# Fitting an antibody to a charged helical surface

How do we get a protein to grip a surface where charged and greasy side chains sit side by side? Burying a charge costs energy unless it finds a partner, while nonpolar groups reward a close fit. Our target, an antibiotic biosynthesis monooxygenase from Proteus, poses both problems across a helical stretch and its neighboring strands.

Here is the target: MIKVIAEDFIKSGSIETVLPLYQELVKASQQEALCISYDLFVDEKDPGHFIFIESWPNKEALDIHCNSEHFRRIIPMIKQYTKAESKITLVNSVFDKNID

And here is our starting antibody Fv: VH: EVQLVESGGGLVQPGGSLRLSCAASGFTFSMFYMNWVRQAPGKGLEWVGEIFNGGSLTTTHYAESVKGRFTISRDDSKNSLYLQMNSLKTEDTAVYYCARLILGEPIDDDDGTGFDPWGQGTTVTVSS VL: DIVMTQTPLSLSVTPGQPASISCKSSQSLLSAFGRTYLNWVLQKPGQSPQRLIYEVSNRDSGVPDRFSGSGSGTDFTLKISRVEAEDVGVYYCMQTLGLATFGQGTKLEIK

All the structures and effects we discuss come from a predictive model, and real binding may differ. Numbering runs sequentially along each chain. I label binder residues heavy or light, and unlabeled residues belong to the target.

At the outset, heavy E50 forms a salt bridge with R72, while heavy Y33 and heavy F52 rest against P76. CDR-H2 reaches S86 and I88, and CDR-L1 lies over E69 and R73. Each step mutates the running best and is compared with it.

## Step 1

We begin with heavy G54Y + light L99P: by prediction, probably a far better binder. In CDR-H2, the glycine only grazes S86. The tyrosine lies against D8, F71, I75, S86 and I88 and hydrogen-bonds to D8, a natural fit for a ring with a polar tip. In CDR-L3, proline gives up the leucine's contact with N67. The tyrosine is the likelier source of the gain, though the mutations come together. We carry both forward.

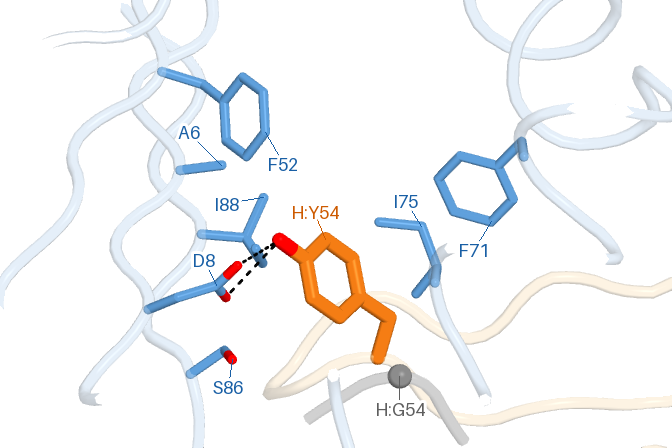
Heavy G54Y, with the old side chain gray, the new one orange and target residues, including D8, F71, I75 and I88, blue. Only one of the repeated predictions is pictured each time, with dashes for its possible hydrogen bonds; the description keeps to bonds found in a majority of the models.

## Step 2

With heavy Y33D + heavy I107H + light F33T, the binder is predicted to hold the target much less tightly. In CDR-H1, aspartate loses the tyrosine's packing against R72 and P76. In CDR-L1, threonine gives up the ring's broad contact with E24, E69, H70, R73 and I74. The CDR-H3 histidine adds a hydrogen bond to Y81, apparently too little compensation.

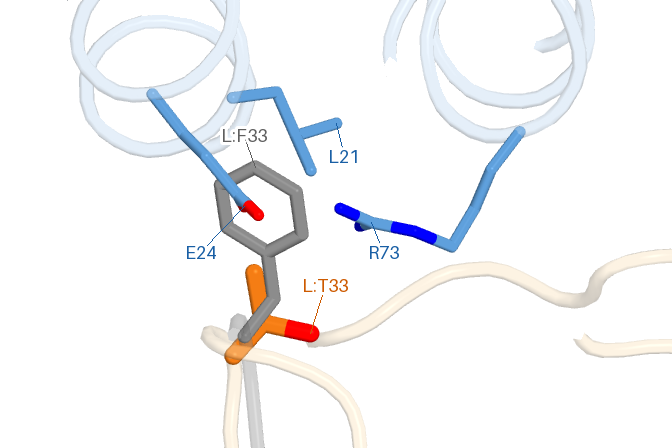
Light F33T near target L21, E24 and R73, with the old binder laid onto the new pose.

## Step 3

Against the target, the heavy G55R + heavy E105D + light Y37F form is expected to perform far worse than the running best. Arginine replaces a glycine that hardly meets the target, and it forms a salt bridge with D8. But next door, heavy Y54 loses its packing against D8 and I88, so the two may compete for space. The other mutated positions make only glancing contact before and after.

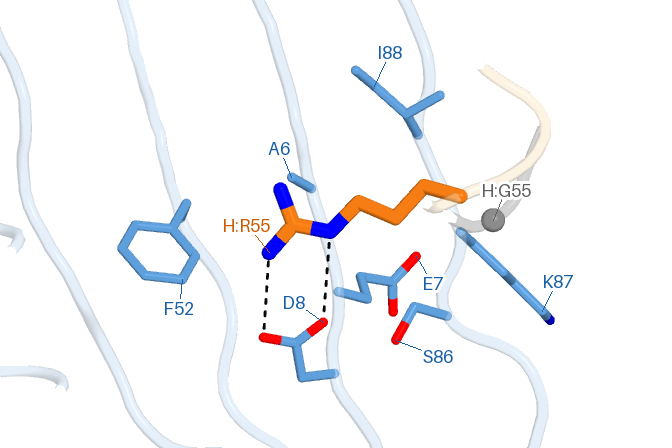
Heavy G55R among target A6, D8, S86, K87 and I88.

## Step 4

Heavy F52R + heavy S56G + heavy P106L renders the binder far less potent in the model. The CDR-H2 ring on P76 becomes an arginine, which bonds to the backbone of R72 but brings like charges together. Glycine drops the serine's hydrogen bond to I88, and the CDR-H3 leucine scarcely reaches the target. Trading packing for repulsion is a plausible cause.

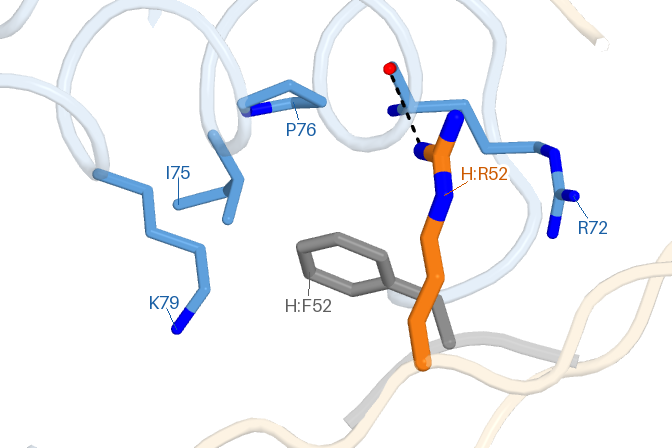
Heavy F52R beside target R72, I75, P76 and K79.

## Step 5

Next, heavy Y54S + heavy G55S: probably a far worse binder, as computed. Serine at heavy 54 keeps a hydroxyl but loses the bond to D8, and merely brushes I75 and I88. Its neighbor gains packing against E85 and S86, which does not seem to replace a buried ring.

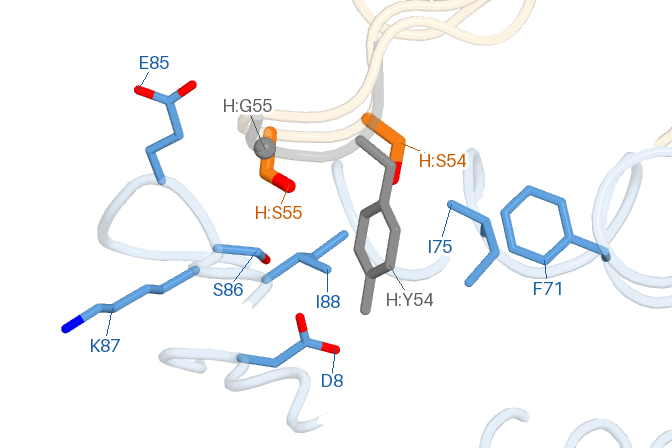
Heavy Y54S + heavy G55S with target D8, F71, I75, E85, S86 and I88.

## Step 6

With heavy S30L + heavy Y54L + heavy S56Y, modelled binding is much weaker. Leucine at heavy 54 still meets F71, I75 and I88 but offers nothing to D8. Heavy 30 swaps a backbone hydrogen bond to K79 for packing, and heavy 56 swaps its bond to I88 for contact with K87. Nonpolar bulk alone may not satisfy the pocket, but any of the three could contribute.

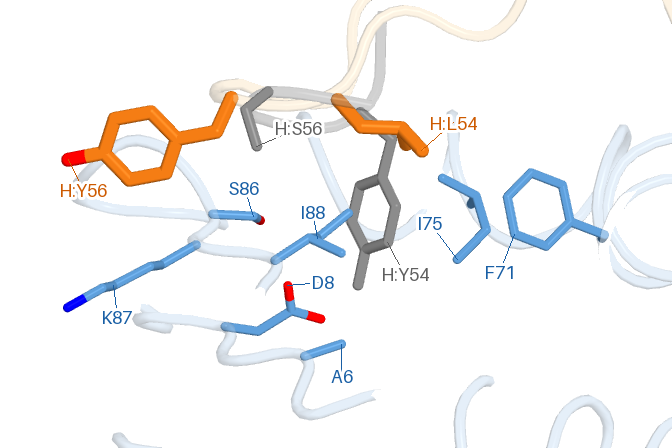
Heavy Y54L + heavy S56Y with target D8, F71, I75, K87 and I88.

## Step 7

The heavy G55L + heavy I107L form is predicted to fall far below the running best. Leucine at heavy 55 settles against E85, S86 and I88, while heavy Y54 loses packing against D8 and F71. In CDR-H3, heavy 107 lets go of Y81. As in step 3, a large side chain at heavy 55 seems to unseat the tyrosine.

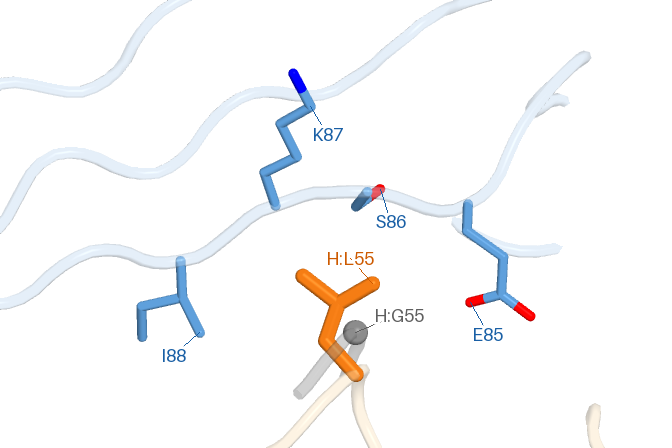
Heavy G55L against target E85, S86, K87 and I88.

## Step 8

Heavy F52I + light Y37A makes for a far weaker predicted binder. Isoleucine rests on R72 where the ring rested on P76, and alanine removes a faint contact with E69 and R73. No charge is added this time, so I suspect the flat ring against proline matters in itself, although this pair cannot prove it.

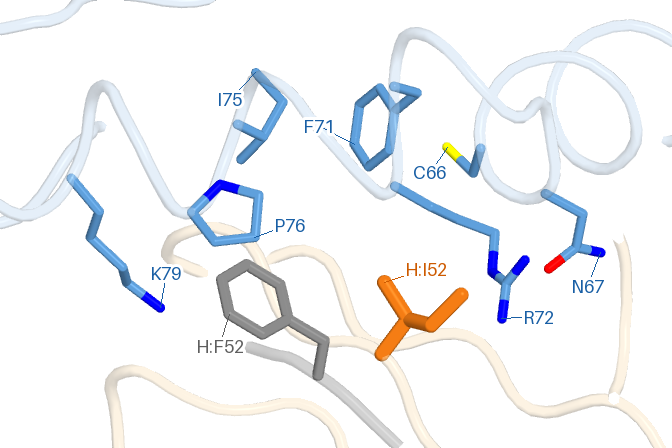
Heavy F52I near target F71, R72, I75 and P76.

## Step 9

Now a single mutation, heavy S56W: probably a worse binder, the model says. The serine's hydrogen bond to the backbone of I88 gives way to packing against K87, and light T96 loses its backbone bond to R72. From this step alone, we cannot tell whether the cost lies in lost bonds or in accommodating a large ring.

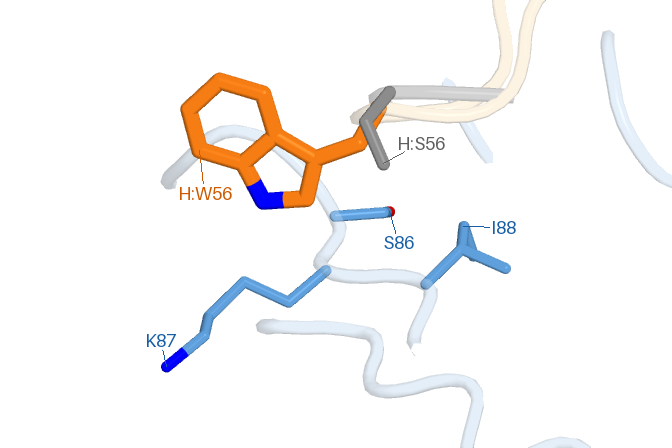
Heavy S56W beside target S86, K87 and I88.

## Step 10

With heavy P106F, the binder is expected to grip the target more tightly. This CDR-H3 proline only skims Q80, whereas phenylalanine covers P76, M77 and Q80. Heavy F52 also gains I75 and K79, although light F33 slips away from E69, H70 and R73. Covering the helix's nonpolar proline and methionine probably explains the gain. We keep this mutation.

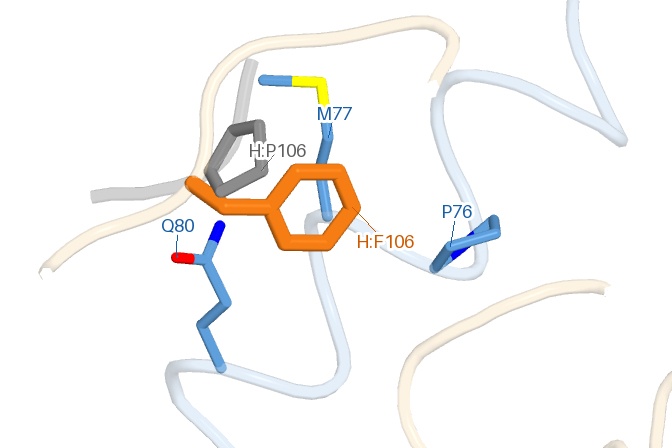
Heavy P106F with target P76, M77 and Q80.

## Step 11

Against the target, the light L97I form is computed to perform on a par with the running best. Either isomer in CDR-L3 touches E69 and bonds to R72 through its own backbone, so moving the branch point seems to matter little. We stay with leucine.

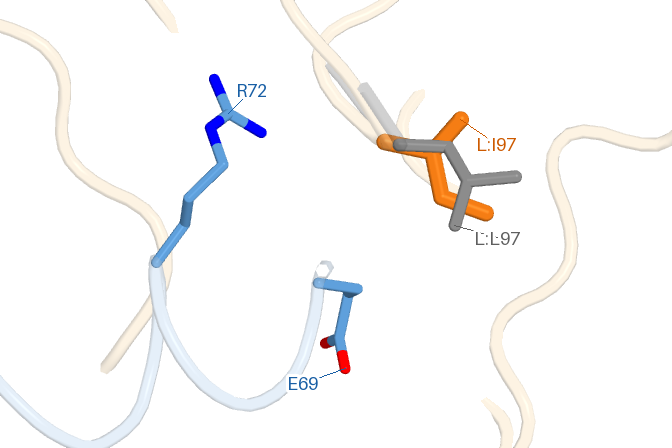
Light L97I beside target E69 and R72.

## Step 12

Heavy M31W + light F33S + light P99L renders the binder more potent, by prediction. In CDR-H1, tryptophan meets K79 and Q80 as methionine does, perhaps with a broader face. The serine trades the ring's packing against E24 and A28 for a hydrogen bond to E69. Light 99 returns to leucine and loosens its contact with N67. We cannot divide the credit, and all three go forward.

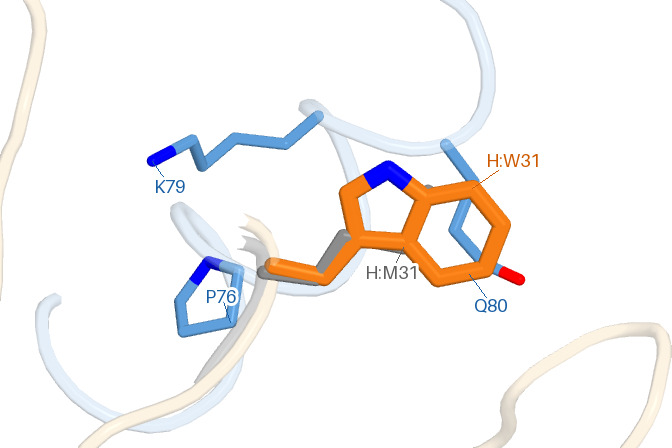
Heavy M31W with target P76, K79 and Q80.

## Step 13

Consider light G98V: probably a neutral change in the model. Glycine and valine alike sit at the fringe of R72, so the added bulk in CDR-L3 appears to find nothing useful to cover. The glycine stays.

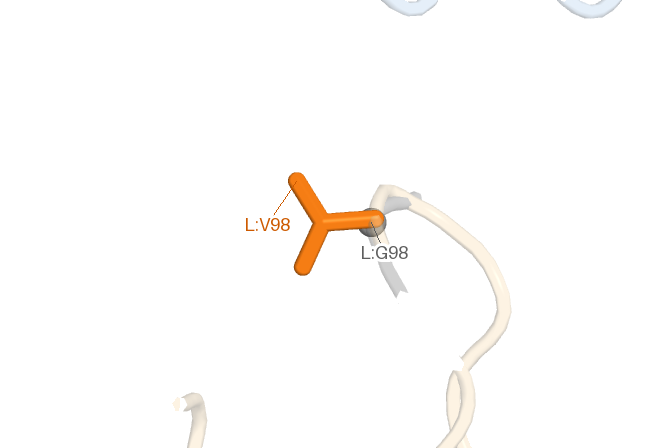
Light G98V, with no target residue close enough to be drawn.

## Step 14

With heavy W31M + heavy Y33F + heavy Y54G, the binder is predicted to attach less tightly. The first two positions keep their packing partners. Glycine, however, vacates the pocket by D8, F71 and I75, even as heavy S56 regains a backbone bond with S86. The missing ring at heavy 54 is the simplest explanation, though the methionine may contribute.

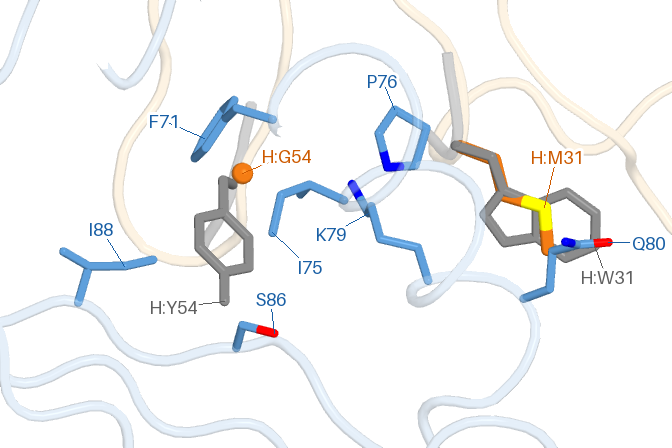
Heavy Y54G + heavy W31M with target F71, I75, K79, Q80 and I88.

## Step 15

The heavy W31Q + light Y37K form is expected to perform far worse than the running best. Glutamine keeps Q80 but loses K79. Light Y37 by now packs against E69 and hydrogen-bonds to it. You might expect lysine to pair with that glutamate, yet it makes no lasting contact. Heavy F52 and heavy L103 also lose some packing, so the damage may be distributed.

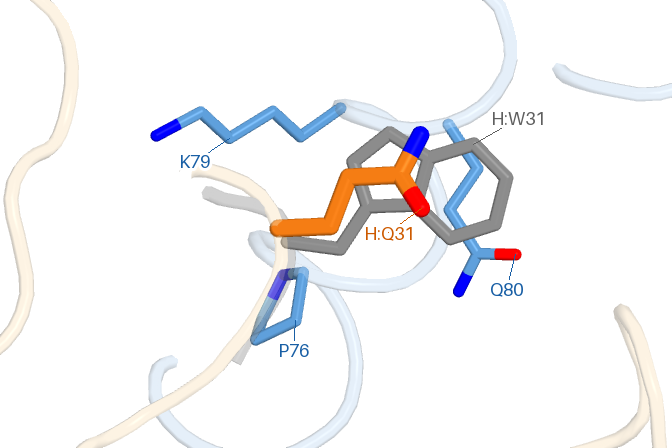
Heavy W31Q near target P76, K79 and Q80.

## Step 16

Heavy W31Y + heavy S56D + light Y37T leaves predicted potency about where it is. Tyrosine preserves the packing against K79 and Q80, and aspartate preserves a bond to the backbone of I88. Threonine loses E69 with no evident net penalty. Set beside step 15, this suggests that a ring at heavy 31 matters more than that contact. The running best stands.

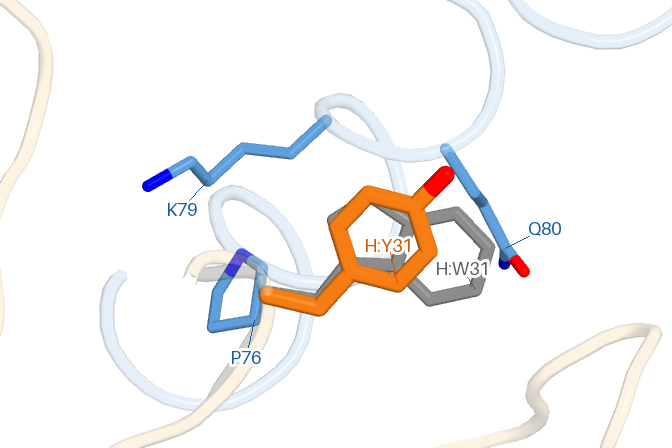
Heavy W31Y near target P76, K79 and Q80.

## Step 17

Take heavy S56N: as computed, probably a neutral change. Asparagine keeps the hydrogen bond to the backbone of I88 and adds packing there, while heavy F52 loses touch with F71. One compact polar group seems to stand in for another, and we retain serine.

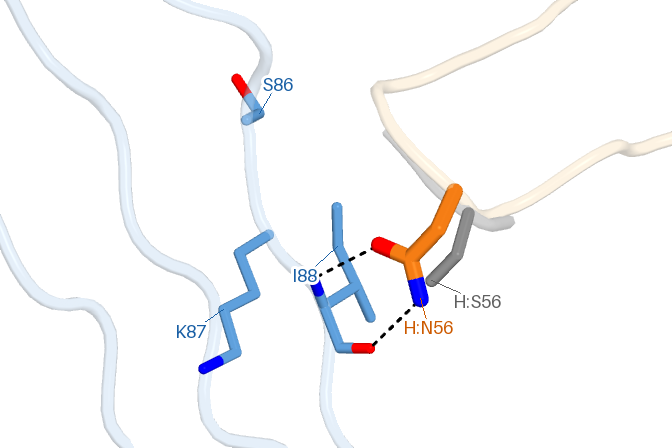
Heavy S56N beside target S86, K87 and I88.

## Step 18

With heavy S56L, the modelled binder appears to hold on about as tightly. Leucine loses the bond to I88 and only brushes E85 and S86, while framework residue heavy H61 gains a bond to N67. The I88 bond therefore looks dispensable, and tryptophan's cost in step 9 more likely comes from its size or shape. Serine stays.

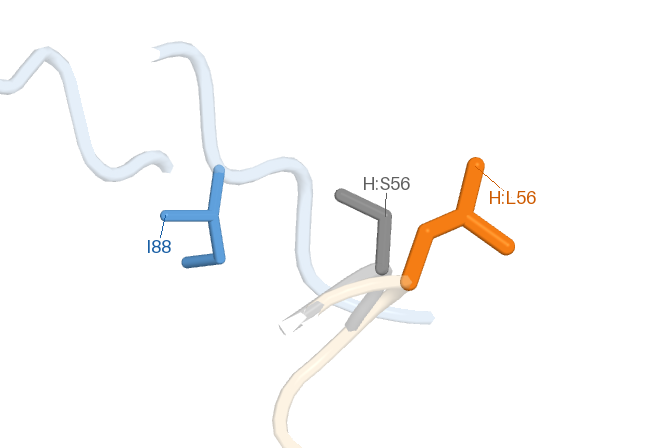
Heavy S56L next to target I88.

## What this target wants

The best design of the series comes from step 12: VH: EVQLVESGGGLVQPGGSLRLSCAASGFTFSWFYMNWVRQAPGKGLEWVGEIFNYGSLTTTHYAESVKGRFTISRDDSKNSLYLQMNSLKTEDTAVYYCARLILGEFIDDDDGTGFDPWGQGTTVTVSS VL: DIVMTQTPLSLSVTPGQPASISCKSSQSLLSASGRTYLNWVLQKPGQSPQRLIYEVSNRDSGVPDRFSGSGSGTDFTLKISRVEAEDVGVYYCMQTLGLATFGQGTKLEIK

It differs from the start by heavy M31W + heavy G54Y + heavy P106F + light F33S. It is predicted to bind far better, with a confidently modelled interface.

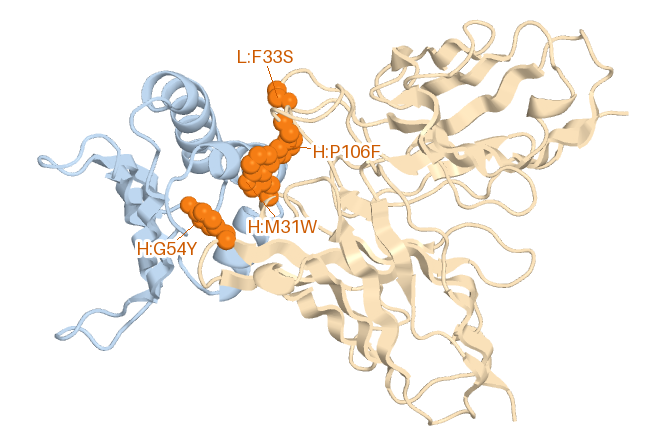
The whole final complex, with the target pale blue, the binder pale orange and side chains that differ from the start as orange spheres.

The predictions favor aromatic rings across the heavy chain loops. Tyrosine at heavy 54 meets F71, I75 and I88 while giving D8 a polar partner. Phenylalanines at heavy 52 and heavy 106 join heavy Y33 around P76, and tryptophan, or perhaps tyrosine, at heavy 31 covers K79 and Q80. Only heavy F106 has its benefit isolated, so the other preferences are inferences from combined mutations.

Around those rings, the favored design pairs R72 with heavy E50, which is never varied, and offers E69 hydroxyls from CDR-L1. There is some freedom at light 97 and light 98, and heavy 56 accepts serine, asparagine, leucine and probably aspartate.

The predictions argue against large rings at heavy 56, a positive charge at heavy 52 next to R72, and stripping away the central aromatics. They also favor keeping glycine at heavy 55, where a bulky side chain seems to win its own contacts at the expense of the tyrosine beside it.